# Fitting two helices to a DUF6933 domain

A tyrosine sits near the end of a helix in the DUF6933 domain-containing protein of Echinicola jeungdonensis, with two phenylalanines and a histidine for neighbours. This aromatic patch, flanked by charged residues and a leucine-bearing loop, is the site for a 63-residue minibinder.

Target sequence: MKKIIIKGYFMANIYCTKKLEKLIGKKNMAANPSENLLGNWNANIFTFKQRKCLILVNEETYYSVLFLDVLKADILNFHHLFYERLIEQLTYDHIHFPHEYSPKILNDLQPIFLPTNNNRRILGVMNQFISDTVFHIDYFFEGKLADVDVSFINNKLTTDLVKALMVKGEGDTWTNGQPITAMKTKISECCHP

Starting binder: MSEKLREYLEALRRYAREGNPDGAAMALTDIMDELKEAKDLTKAEKRAIFMEADRITEDVKRR

Nothing here is measured in a lab: the structures are computed, and each effect is judged from how a prediction rates the interface.

The binder's second helix lies across target Q128, D132 and F135 and reaches the loop carrying L161. Its third helix covers target Y139 and F140 and runs past K156. Each variant is compared with the parent, the best design so far, and all replacements are in the binder.

## The rim near target T159

The first variant is T57Y, and its predicted effect is negative. T57, on the third helix, has no steady partner, and the tyrosine only grazes target T159 and Q178. Meanwhile binder F50 loses its packing against target Y139, so the added bulk may disturb how the helix sits. The starting design remains the parent.

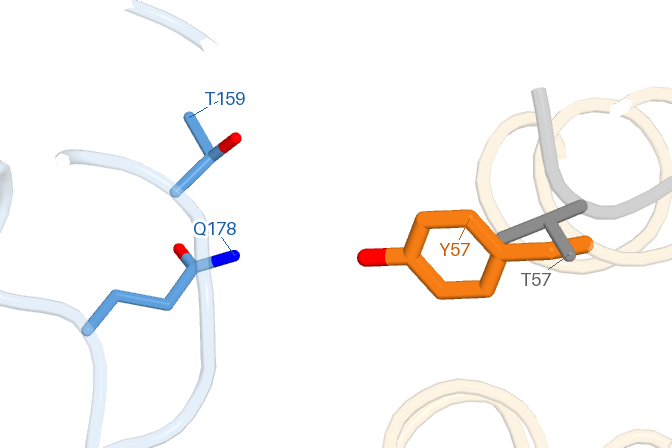
T57Y near target T159 and Q178, with the old side chain in gray, the new one in orange and target residues in blue. Throughout, dashed lines are the polar contacts of just the one model drawn; the description keeps to bonds found in a majority of the models.

## Along the target's aromatic helix

Pairing K36N with E58W has a strongly negative predicted effect. In the parent, K36 lies against target F135, hydrogen-bonds to S131 and forms a salt bridge with D132, while binder E58 pairs with target K156. The variant cannot be placed reliably on the target. Both replacements remove a complementary charge, and either could be responsible.

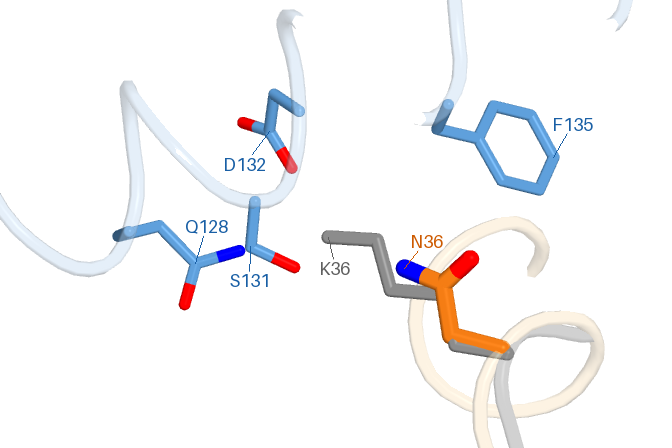
K36N, laid onto the parent's pose, with target Q128, S131, D132 and F135.

For M32Y alone, the prediction is also strongly negative. The second helix's flexible methionine fits against target D132, F135 and H136, whereas tyrosine leaves no dependable binding pose. A broad, rigid ring probably needs more room than this spot offers.

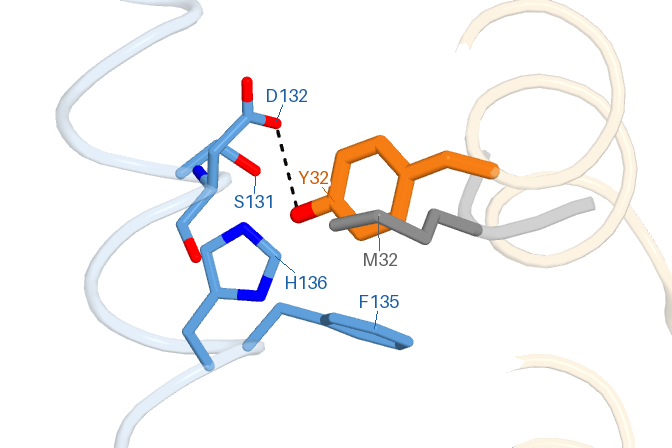
M32Y with target S131, D132, F135 and H136.

## The second helix and the target's L161 loop

M26L has a neutral predicted effect. Methionine only brushes target L161, and leucine settles against it. The two hydrophobic side chains suit each other, but the closer contact brings no evident gain, and the parent keeps M26.

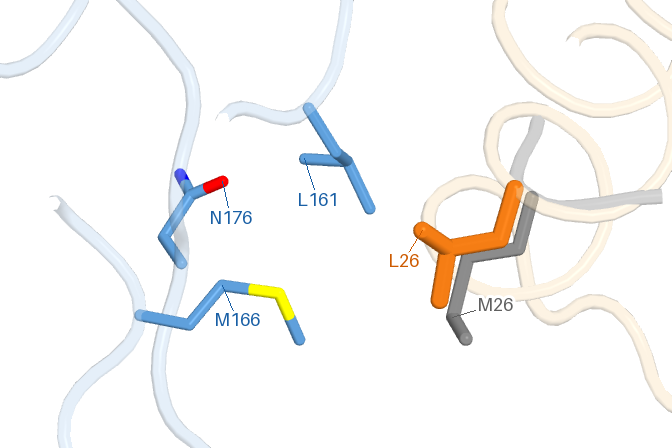
M26L with target L161, M166 and N176.

D22N and D33N come together, and the predicted effect is positive. D22 has only glancing contact with target L161 and N176, while N22 packs against L161 and hydrogen-bonds to the backbone of W174. Farther along the second helix, N33 keeps the aspartate's hydrogen bond to target Q128 without setting a negative charge beside target D132.

Asparagine is about the size of aspartate, but it is neutral and can donate hydrogen bonds. That plausibly helps at both positions, though their shares cannot be separated. This variant becomes the parent.

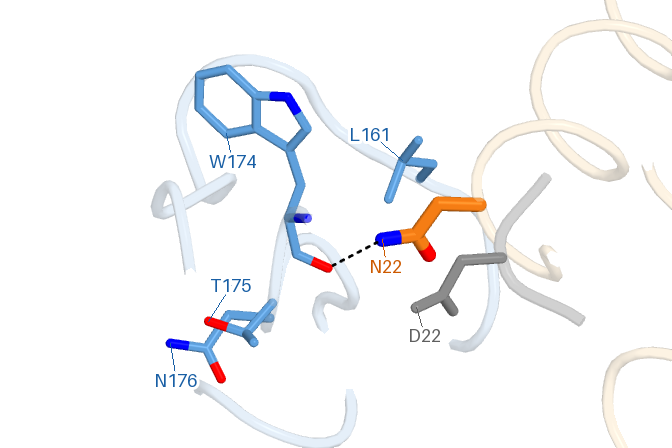
D22N with target L161, W174, T175 and N176.

## The third helix, from target Y139 to T159

With R47Q, the predicted effect is negligible. Glutamine, like arginine, rests against target Y139 and hydrogen-bonds to its backbone, suggesting that these contacts do not need a positive charge. The parent retains R47.

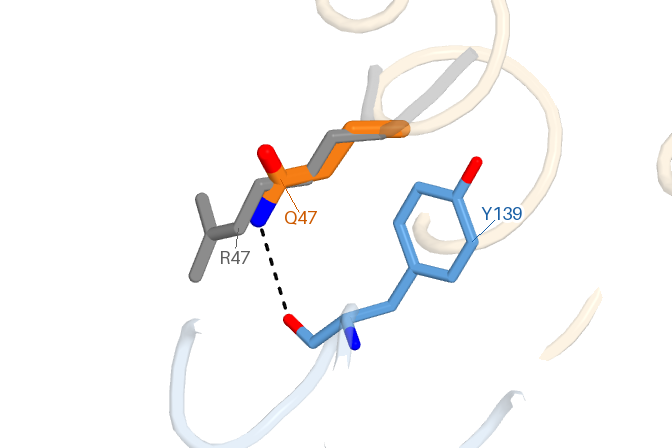
R47Q beside target Y139.

Combining F50V and K61L gives a strongly negative predicted effect. Binder F50 nestles among target F135, H136, Y139 and F140, while K61 just skims T159 and Q178. The variant has no convincing pose. Valine is too short to fill a phenylalanine's place, which makes F50V the likelier cause, although K61L may contribute.

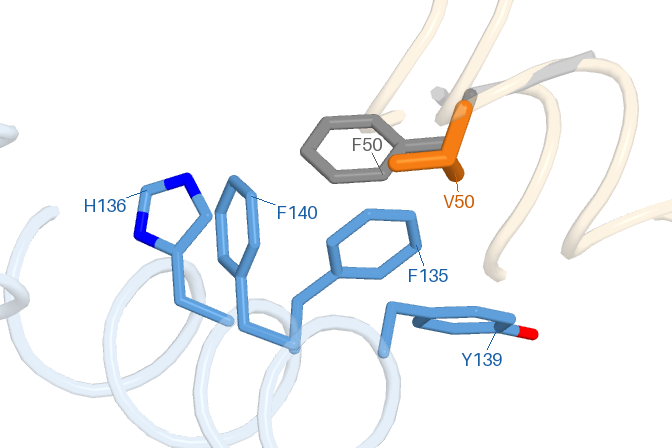
F50V, laid onto the parent's pose, with target F135, H136, Y139 and F140.

The predicted effect of D54E with K61E is sharply negative too. D54 forms a salt bridge with target K156 in the parent, and K61 sits at the rim. After the replacements, the model finds no trustworthy placement. A longer acid at 54 might fit poorly, or reversing the charge at 61 might repel nearby target D160.

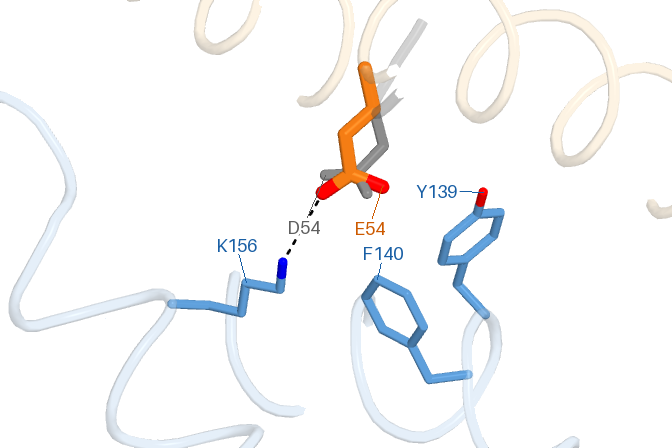
D54E with target Y139, F140 and K156.

## Both helices, from target F135 to the loop

A25I, M32I and K61R together leave the prediction essentially unchanged. I25 packs against target L161, which alanine scarcely reaches, and R61 makes firmer contact with T159 than lysine does. I32 keeps methionine's contact with target F135 but gives up D132 and H136. Gains and losses may cancel, or all may be small. None is carried forward from this variant.

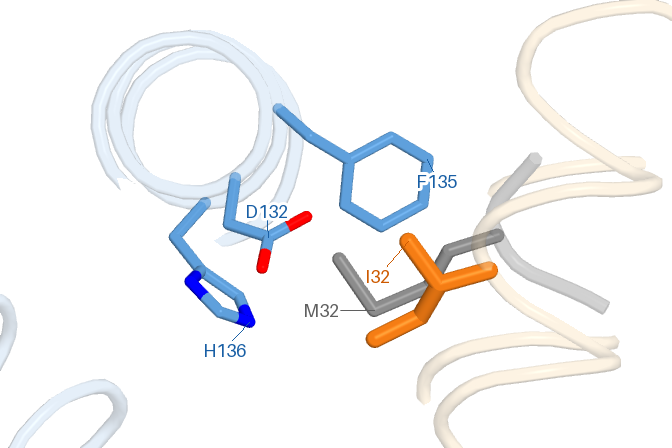
M32I with target D132, F135 and H136.

The next variant joins T29S, M32I and R47K, for a positive predicted effect. Serine, like the parent's threonine, only grazes target D160, and I32 again narrows its contacts to F135. K47 stays against target Y139 and trades the backbone hydrogen bond for a salt bridge with E142. Binder K43 and M51 also come to rest against Y139.

The new charge pair and the closer fit around the tyrosine are plausible reasons, but no replacement is isolated. All three enter the parent.

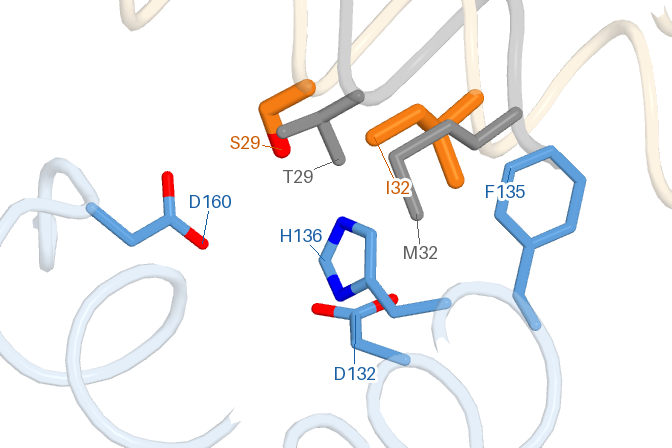
M32I and T29S with target D132, F135, H136 and D160.

Now A25I is made on its own, and the predicted effect is positive. Alanine hardly reaches target L161, while isoleucine packs against both D160 and L161, apparently filling space between the second helix and the loop. Its earlier appearance, in a neutral variant, involved a different parent and accompanying replacements, either of which could have masked a benefit. I25 joins the parent.

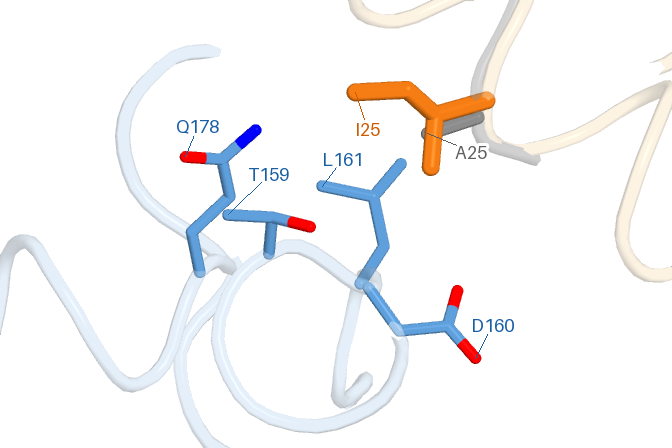
A25I with target T159, D160, L161 and Q178.

## Around target Y139 and F140

For K47L with F50L, the predicted effect is heavily negative. L47 still touches target Y139 but cannot form lysine's salt bridge with E142. L50 keeps target F135, Y139 and F140 but loses H136. Both leucines preserve hydrophobic contact, so the loss may lie in the charge pair, the flat aromatic ring or both.

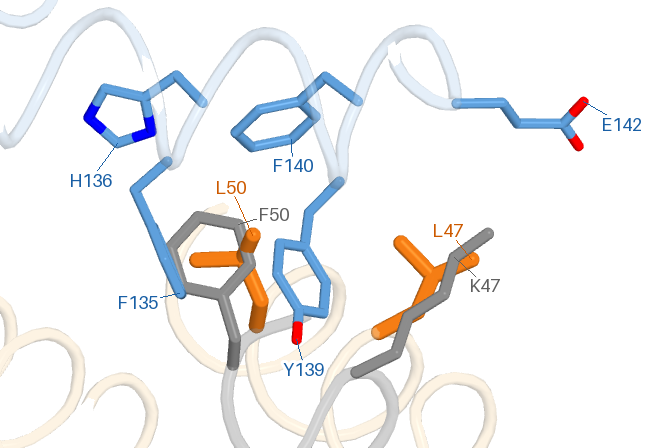
F50L and K47L with target F135, H136, Y139, F140 and E142.

K47R, F50E and K61M together also have a strongly negative predicted effect. The parent's K47 pairs with target E142, F50 fills the aromatic patch, and K61 now hydrogen-bonds to T159. No reliable pose emerges for the variant. Arginine occupied position 47 in earlier parents, so suspicion falls mainly on burying a glutamate among aromatic rings, though methionine also cannot reproduce K61's hydrogen bond.

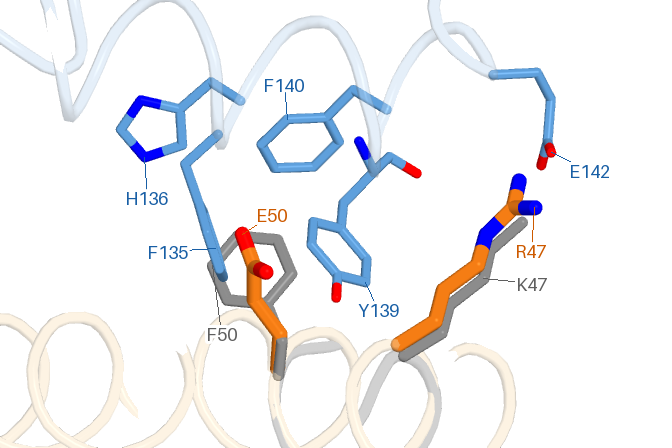
F50E and K47R, laid onto the parent's pose, with target F135, H136, Y139, F140 and E142.

## The binder's tail and second helix

K61Y has a large negative predicted effect. The lysine's hydrogen bond to target T159 gives way to a ring packed against Q178. This rim seems to prefer a flexible, positive side chain, consistent with the neutral variant containing arginine. Since this replacement stands alone, it also cautions against blaming only F50 or D54 in the earlier variants that changed K61.

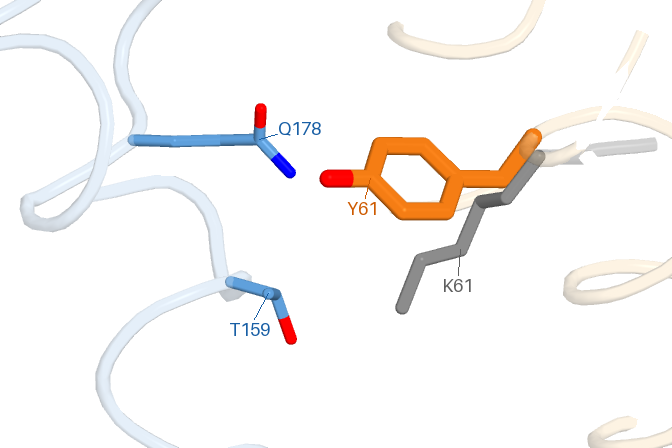
K61Y with target T159 and Q178.

M26G with I32L is strongly negative in the prediction. M26 packs against target L161 in this parent, and glycine leaves only a trace of that contact. L32 keeps target F135 and adds D132, but binder N22 slips off L161 and F50 off Y139. Glycine may loosen the helix as well as removing packing, or leucine may shift its seating. Neither is kept.

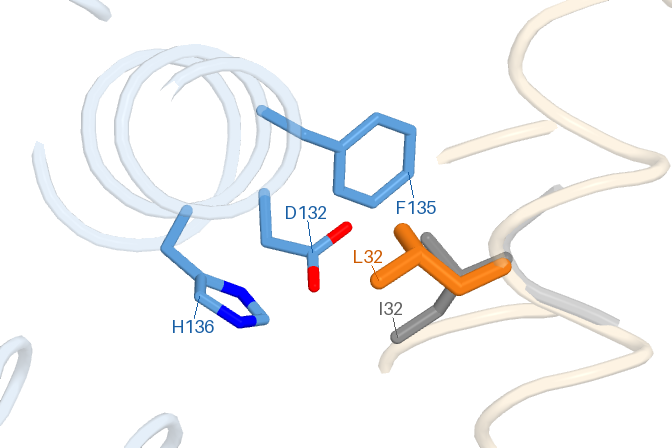
I32L with target D132, F135 and H136.

## What this target wants

The best design carries D22N, A25I, T29S, M32I, D33N and R47K. Its predicted interface is confident and rates far better than the starting one.

Final binder: MSEKLREYLEALRRYAREGNPNGAIMALSDIINELKEAKDLTKAEKKAIFMEADRITEDVKRR

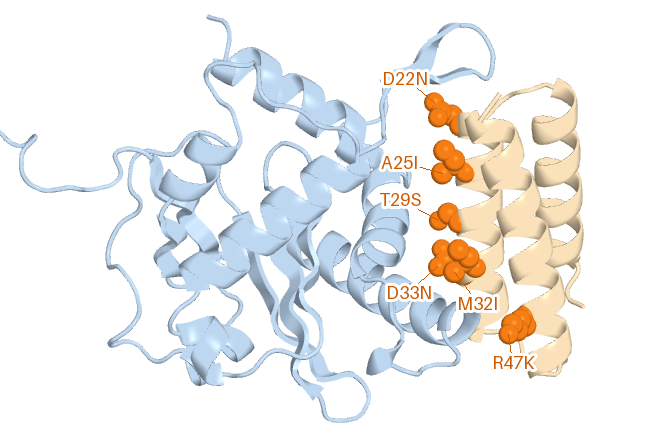
The final complex, with the target in pale blue, the binder in pale orange and side chains that differ from the start as orange spheres.

The predictions favor a hydrophobic centre, with binder F50 among the target's aromatic rings, I32 and L35 against F135, and M51 against F140. At the target's L161 loop, they favor isoleucine at binder position 25 and methionine or leucine at 26. They also favor the neutral pair N22 and N33, which hydrogen-bond to the target's W174 backbone and Q128.

Around that centre, the favored design matches charges: binder K36 with target D132, K47 with E142, and D54 and E58 with K156. Binder K46 lies against target Y139, and K61 reaches T159.

The clearest things to avoid are tyrosines at binder positions 32, 57 and 61, each unfavorable on its own. The predictions also argue against replacing F50, removing salt bridges or putting glycine at 26, though that evidence comes from combined replacements.